# A nanobody against a Streptomyces ATP-binding protein

The target is an ATP-binding protein from Streptomyces, or possibly one domain of it. The site is a mostly helical surface with a strand alongside, and the binder is a nanobody.

Target sequence: MSPSPRAALCPVPEEPAPGPNPHPAPYPKRRSGNRLALSLTLPGDPRSAAIARAVVTAALHAHGLASYTWPAAQIASELVAVNATLTPQRDLYLSLRHREDALRLLVWDQHPDHAGPGATELCAQRRRRALWLLAAVVDDWGGEWGVCRASAPHCGYKSWVVMPR

Starting nanobody: EVQLVESGGGLVQPGRSLTLSCAASGFTVSDYAMGWYRQAPGKQRELVAAIEGSDTFYADSVKGRFTISRDNAKNSIYLQMNSLRPEDTALYYCARINLERGGNRSVWGQGTQVTVSS

Folding the sequences together gives this model.
């Protein structure tokens, strides 16, 4: 169920994001069939990468999306491992969505705000450099990826991937 | 202008070796993640090997047979290909992997053909 892209700098492709629920409409344009929508919270520690890989793999199989399995499992592992390393001891939020023929994966890492504007950009650059293998896998697929700050009032960074098919 | 020029491809018999070279201009290879990709006729392009700093990656199909390396003095990367098989036949591309995501994609060379046949 449910009546939203991100702030202008770092879109996840548009989705209304409320919790959760509505009525008699012309029968809904919302597509419920094989639509994948999964969100989870993981501890900011290295073991979370293996958990993310297993959960993403299982979710893809359950929704008939097996062609994504290898690249998505690798990407999930890299996103979680890098962000757990750079933002240890804070929970990570992982979102996996499939709609409009694209798989969308995002990790939000809750890194504390930096004291100065230069440090904010350096931290984003450090994340992008650390995700070099993710970048190579996404380029192989023909997708897009990026790192952006979370929108106020939230802290931290969102690292995201879109893989069309 | 940023350019990547591959060389060293050719026709070889199975079991032989080749070394591919990728000469870069307009940027310093040691500042970027670099990769080798290949595309066989009728198949999707695949990542073969990649290097960033001291870290490397190899596809399972080439692990143990191929080695990626970098020579900073020549601003080049290489792919040493040993124990070549007919299924290694492909057009091989060098790429600078884009780490600054804002719509730009990786920079690619034009490719060098490797053909492995009796």
């Amino acid at each position: 169920m449910s009546p939203s892209p991100r702030a202008a700098l770092c879109p996840v492709p548009e989705e209304p994001a409320p919790g959760p629920n509505p009525h008699p409409a012309p029968y809904p344009k919302r597509r419920s069939g094989n639509r994948l929508a999964l969100s989870l919270t993981l501890p900011g520690d290295p073991r979370s990468a293996a958990i993310a890989r297993a959960v993403v793999t299982a979710a893809l199989h359950a929704h008939g999306l097996a062609s994504y399995t290898w690249p998505a499992a690798q990407i999930a592992s890299e996103l979680v491992a890098v962000n757990a390393t750079l933002t240890p001891q804070r929970d990570l939020y992982l979102s996996l969505r499939h709609r409009e023929d694209a798989l969308r994966l995002l990790v939000w890492d809750q890194h504390p705000d930096h004291a100065g504007p230069g440090a904010t950009e350096l931290c984003a650059q450090r994340r992008r450099r650390a995700l070099w293998l993710l970048a190579a896998v996404v380029d192989d697929w023909g997708g897009e990826w990026g790192v952006c700050r979370a929108s106020a009032p939230h802290c931290g960074y969102k690292s995201w991937v879109v893989m069309p098919r | 202008e940023v350019q990547l020029v591959e060389s060293g491809g050719g026709l070889v018999q199975p079991g032989r070796s080749l070394t591919l070279s990728c000469a870069a201009s307009g940027f310093t290879v040691s500042d970027y993640a670099m990769g080798w990709y290949r595309q066989a006729p009728g198949k999707q392009r695949e990542l073969v090997a990649a290097i960033e700093g001291s870290d490397t990656f190899y596809a399972d199909s080439v692990k143990g047979r191929f080695t990626i390396s970098r020579d900073n003095a020549k601003n080049s990367i290489y792919l040493q290909m040993n124990s070549l098989r007919p299924e290694d036949t492909a057009l091989y591309y060098c790429a600078r992997i884009n780490l600054e995501r804002g719509g730009n994609r990786s920079v690619w060379g034009q490719g060098t053909q490797v053909t492995v046949s009796s």

Numbering is sequential along each chain and follows no antibody scheme. The target's helical stretch from Arg128 to Asp140 has arginines at one end, aspartates at the other, and nonpolar residues such as Trp132 and Leu133 between them. Its Trp145 lies on the strand.

Every structure here, like every gain, loss or tie, is computed rather than measured. Each mutant is made from the incumbent, the best design so far, and compared with it.

## The surface around target Trp132

Q: In the nanobody's CDR2 loop, Glu52 forms a salt bridge with target Arg129 and rests on Trp132, which Thr56 only grazes. What do Glu52→Phe and Thr56→Trp do together?

A: The predicted effect is large and positive, and this mutant becomes the incumbent. Phe52 lies against target Arg129 and Trp132, while Trp56 stays marginal. An aromatic ring may suit those flat side chains better than a charge does, though this pair alone cannot settle the credit.

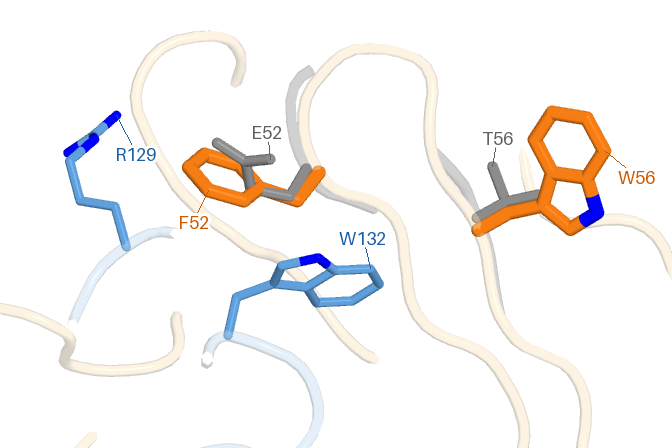
Glu52→Phe and Thr56→Trp beside target Arg129 and Trp132, with old side chains gray, new ones orange and target residues blue. Here and below, any dashes link polar atoms that lie close in one sampled model; the discussion ignores those that don't recur across predictions.

Q: Phe52 covers target Arg129 and Trp132, and Leu99 in CDR3 meets the same tryptophan. How does Phe52→Arg with Leu99→Phe fare?

A: The pair has a strongly negative predicted effect, and no reliable complex emerges. Arg52 might be repelled by target Arg129, or Phe99 might fit poorly.

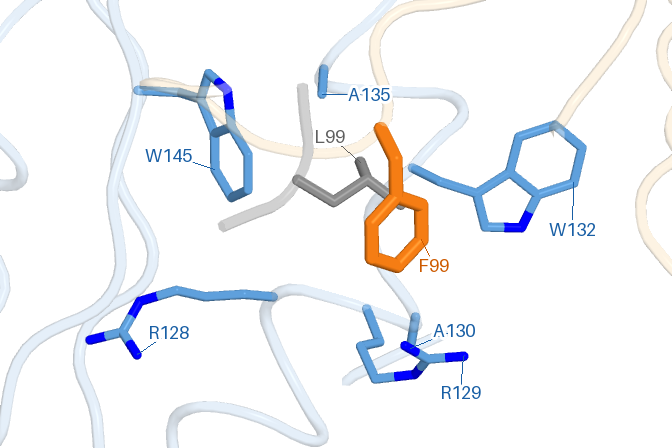
Leu99→Phe among target Arg128, Arg129, Trp132 and Trp145.

Q: What about Leu99→Asp alone, replacing the leucine that sits against target Trp132?

A: Its predicted effect is very negative, and the nanobody cannot be placed with confidence. Aspartate branches much as leucine does but is charged, so it probably pays to shed water beside the tryptophan while offering little nonpolar contact.

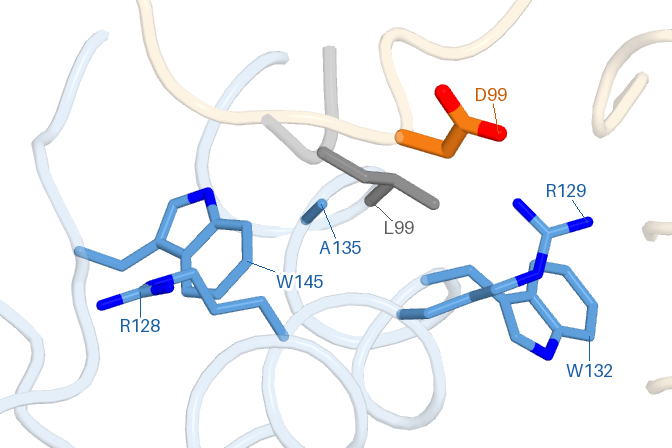
Leu99→Asp near target Arg129, Trp132 and Trp145.

Q: In CDR2, Phe52 contacts target Arg129 and Trp132, and Phe57 contacts target Trp70 and Leu133. What follows from Phe52→Leu with Phe57→Leu?

A: A large negative effect is predicted, with no dependable pose. Both positions stay hydrophobic, which suggests that at least one needs the size or flat face of a ring.

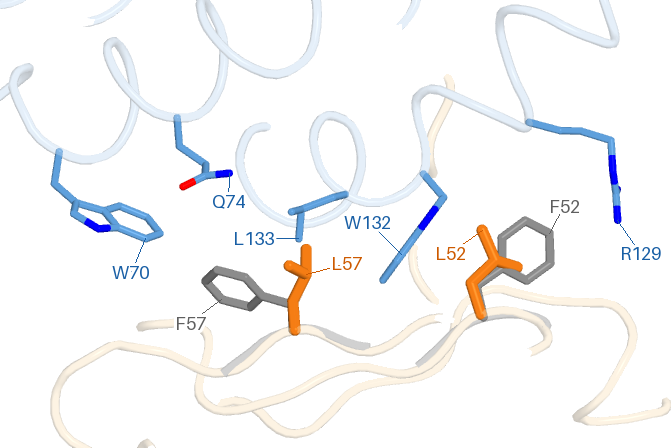
Phe52→Leu and Phe57→Leu, laid onto the earlier design's pose, with target Trp70, Arg129, Trp132 and Leu133.

## The helical face and its edges

Q: Phe57 leans on target Trp70 and Leu133, while Ser106 in CDR3 hydrogen-bonds to target Asp139. What happens with Phe57→Leu and Ser106→Asp?

A: The predicted effect is sharply negative, and the binding geometry is uncertain. Asp106 would put one acid beside another, and Leu57 would cover less surface. Either could be responsible.

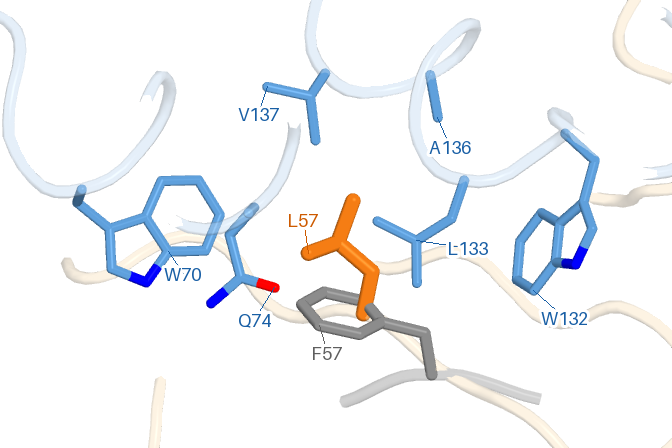
Phe57→Leu beside target Trp70, Leu133 and Val137.

Q: The nanobody's Trp56 just brushes target Trp132. What does Trp56→Thr do?

A: The predicted effect is about neutral, so the incumbent keeps Trp56. Threonine makes the same glancing contact. Because this mutant differs from the start only by Phe52, the earlier gain can be assigned to that phenylalanine.

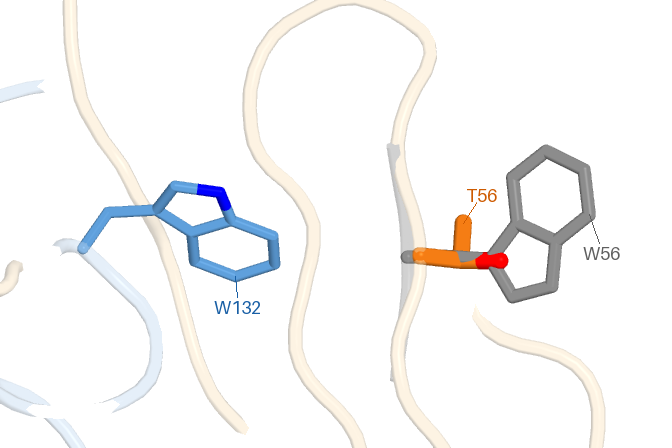
Trp56→Thr next to target Trp132.

Q: Phe52 rests on target Arg129 and Trp132, whereas Glu100 in CDR3 hardly reaches target Gln125 and Arg128. How do Phe52→Ile and Glu100→Tyr compare with the incumbent?

A: Their predicted effect is strongly negative, leaving no trustworthy pose. Isoleucine may be unable to lie flat against the tryptophan as a ring can, although Tyr100 could also contribute.

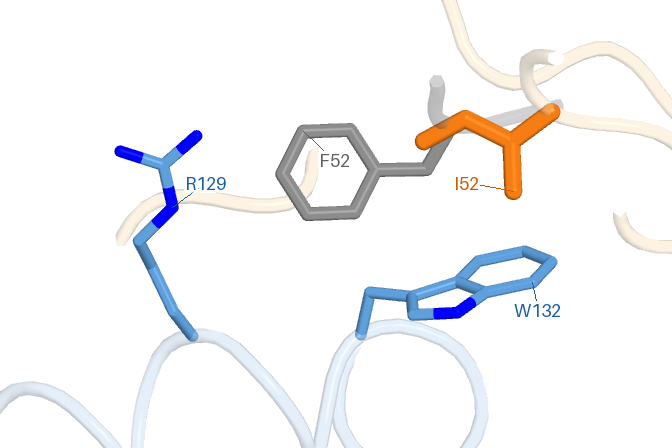
Phe52→Ile with target Arg129 and Trp132.

Q: In CDR3, Leu99 touches target Trp132 and Arg101 lies along target Arg128. What comes of Leu99→Asp with Arg101→Glu?

A: The effect is predicted to be large and negative, with the complex unresolved. Asp99 already does such harm alone, so little can be learned about Glu101.

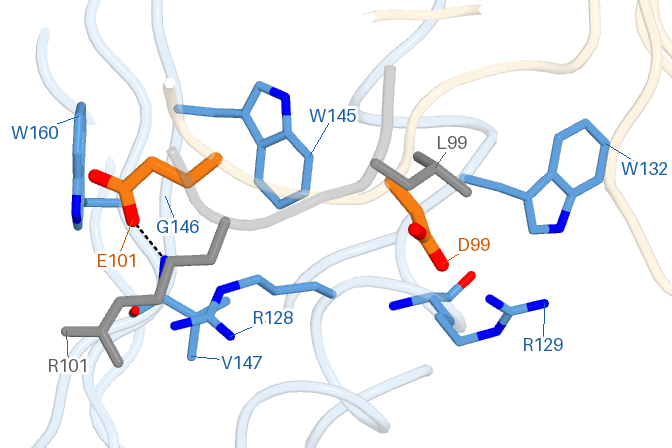
Leu99→Asp and Arg101→Glu near target Arg128, Trp132 and Trp145.

Q: Asp55 in CDR2 sits against target Trp132, and Phe57 against target Trp70 and Leu133. What about Asp55→Asn with Phe57→Leu?

A: This pair has a heavily negative predicted effect and yields no reliable pose. Every mutant carrying Leu57 has fared badly, which points toward a need for the ring, but none tests that change alone.

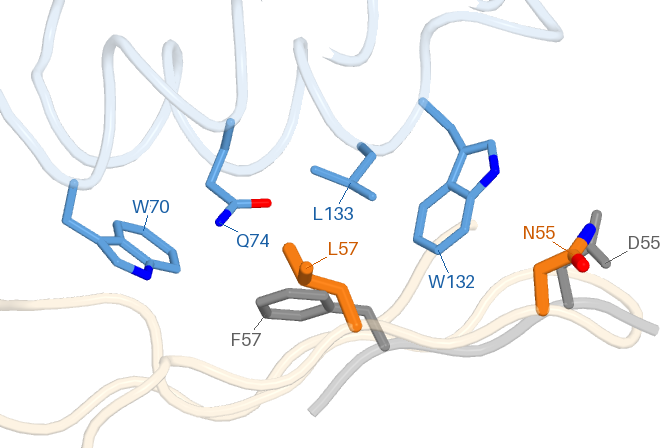
Asp55→Asn and Phe57→Leu with target Trp70, Trp132 and Leu133.

## Around target Arg128, Arg129 and Trp132

Q: The nanobody's Trp56 skims target Trp132, and its Arg101 contacts target Arg128. What do Trp56→Thr and Arg101→Asn do?

A: The predicted effect is positive, and both changes enter the incumbent. Thr56 remains peripheral, while Asn101 settles against target Gly146 and hydrogen-bonds to the backbone of Val147. Since Trp56→Thr alone is about neutral, Asn101 probably supplies the gain. A short amide suits a strand's exposed backbone, and it also removes a positive charge from beside target Arg128.

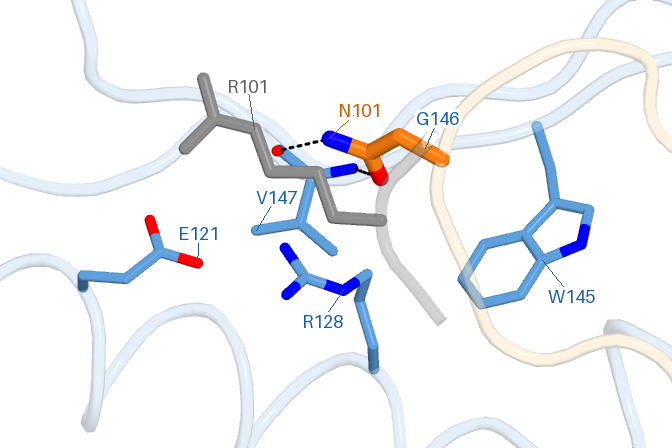
Arg101→Asn beside target Arg128, Gly146 and Val147.

Q: Asp31 in CDR1 lightly touches target Arg129, and Leu99 rests on target Trp132. How does Asp31→Glu with Leu99→Tyr turn out?

A: A strongly negative effect is predicted. Glu31 has no stable contact, while Tyr99 meets target Trp132 and Arg129 and hydrogen-bonds to the latter. These contacts do not readily explain so large a loss.

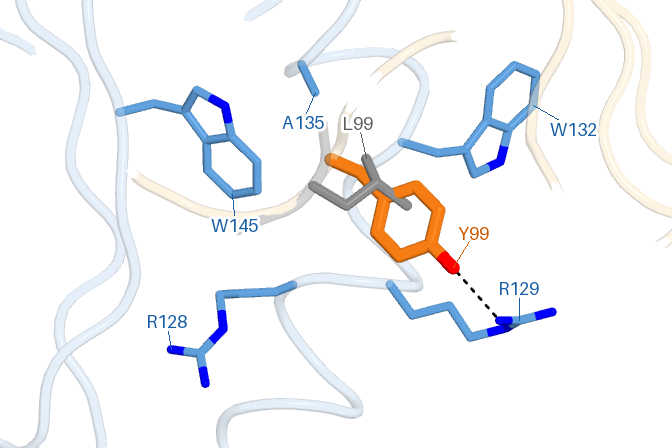
Leu99→Tyr among target Arg129, Trp132 and Trp145.

Q: Ala50 in CDR2 and Leu99 in CDR3 both border target Trp132. What is the result of Ala50→Ile with Leu99→Phe?

A: The predicted effect is very negative, and no convincing pose is found. Both replacements are larger and may crowd the tryptophan, but their shares cannot be separated.

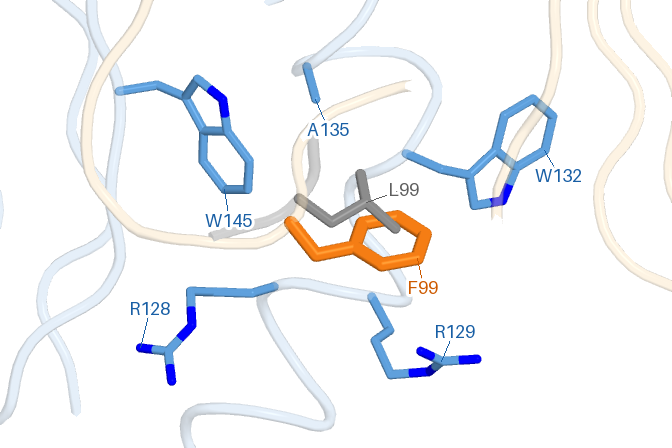
Leu99→Phe near target Trp132, Ala135 and Trp145.

Q: Ala33 in CDR1 also lies against target Trp132. What does Ala33→Trp do by itself?

A: Its predicted effect is large and negative, and the nanobody's placement becomes uncertain. Alanine's methyl group probably leaves room for the target's ring, space that a second tryptophan would take up.

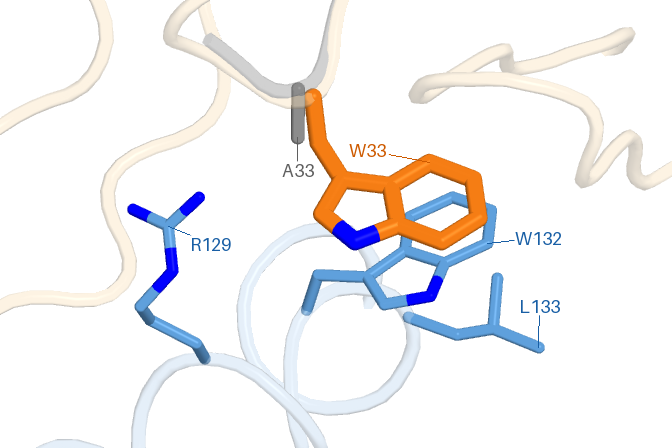
Ala33→Trp, laid onto the earlier design's pose, with target Arg129, Trp132 and Leu133.

## CDR3, the target strand and target Asp139

Q: Asn101 contacts target Gly146 and bonds to the Val147 backbone, while the nanobody's Arg105 grazes target Asp139, Gly142 and Gly143. What happens with Asn101→Trp and Arg105→His?

A: Together they have a sharply negative predicted effect. Trp101 lies against target Arg128 and Val147 without the hydrogen bond, and His105 makes no lasting contact. Bulk may be a poor substitute for that bond, though neither change is isolated.

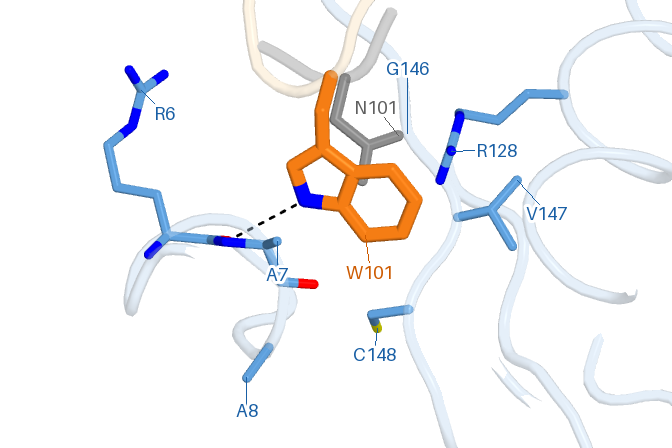
Asn101→Trp with target Arg128, Gly146 and Val147.

Q: In CDR3, Gly102 is in faint contact with target Trp145, and Ser106 hydrogen-bonds to target Asp139 through both backbone and side chain. What about Gly102→Ala with Ser106→Arg?

A: The effect is predicted to be strongly negative. Ala102 meets target Glu144, but Arg106 finds no steady partner, and Asn101 loses its hold on target Gly146 and Val147. That loss at an unchanged residue suggests the loop shifts, perhaps for want of glycine's flexibility or serine's anchoring.

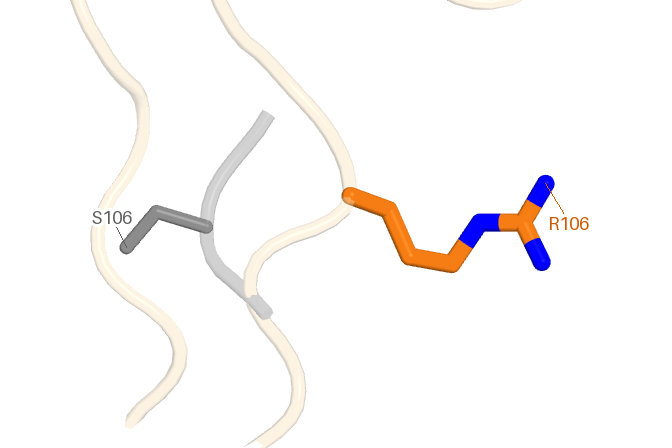
Ser106→Arg, with the old binder laid onto the new pose.

Q: Asn98 in CDR3 only brushes target Ala135 and Trp145. What does Asn98→Ser do?

A: The predicted effect is positive, making this mutant the incumbent. Ser98 touches the target just as lightly, but the backbones of nanobody Asn104 and Arg105 gain hydrogen bonds to target Asp139. The smaller side chain plausibly acts indirectly, letting the loop settle around that aspartate.

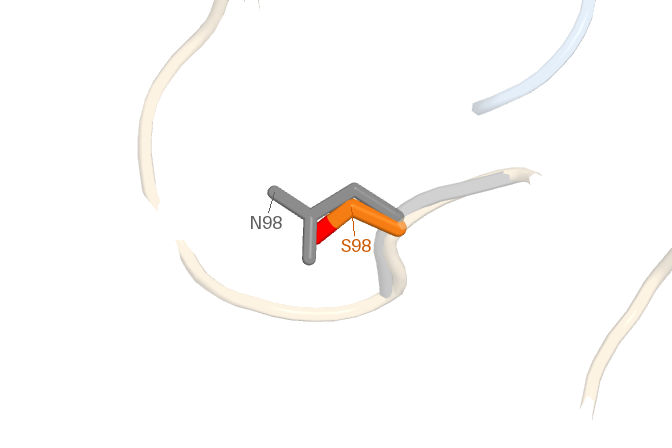
Asn98→Ser in close-up.

## The whole interface

The best design overall is this Ser98 mutant, predicted to be far better than the start. It carries Glu52→Phe, Asn98→Ser and Arg101→Asn, with position 56 back at threonine.

Final nanobody: EVQLVESGGGLVQPGRSLTLSCAASGFTVSDYAMGWYRQAPGKQRELVAAIFGSDTFYADSVKGRFTISRDNAKNSIYLQMNSLRPEDTALYYCARISLENGGNRSVWGQGTQVTVSS

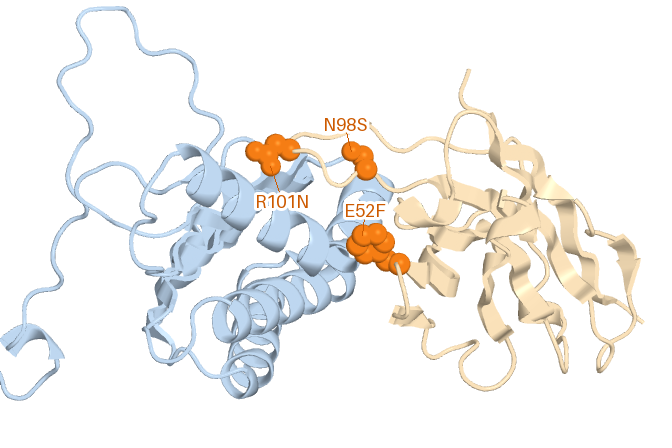
The final complex, with the target pale blue, the nanobody pale orange and side chains that differ from the start as orange spheres.

The predictions favor a close, largely nonpolar fit around target Trp132. On the nanobody, that means an aromatic phenylalanine at 52, a small alanine at 33 and a hydrophobic leucine at 99. Keeping Ala50 small and Phe57 against target Leu133 also looks favorable, though that evidence comes from paired changes. Position 56 accepts either threonine or tryptophan.

Toward the strand and the acidic end of the helix, the predictions favor short polar side chains: Asn101 for the backbone of target Val147, Ser106 for target Asp139, and Ser98, apparently for the shape of the loop. The nanobody's Tyr37, Arg45 and Ile97 also contact the helix in the model, but no mutant tests them.

The predictions argue most directly against bulk at nanobody position 33 and an acid at 52 or 99. With less certainty, they also disfavor rings at 99, aliphatic substitutes for the phenylalanines at 52 and 57, and changes that cost CDR3 its hydrogen bonds to the target's strand or Asp139.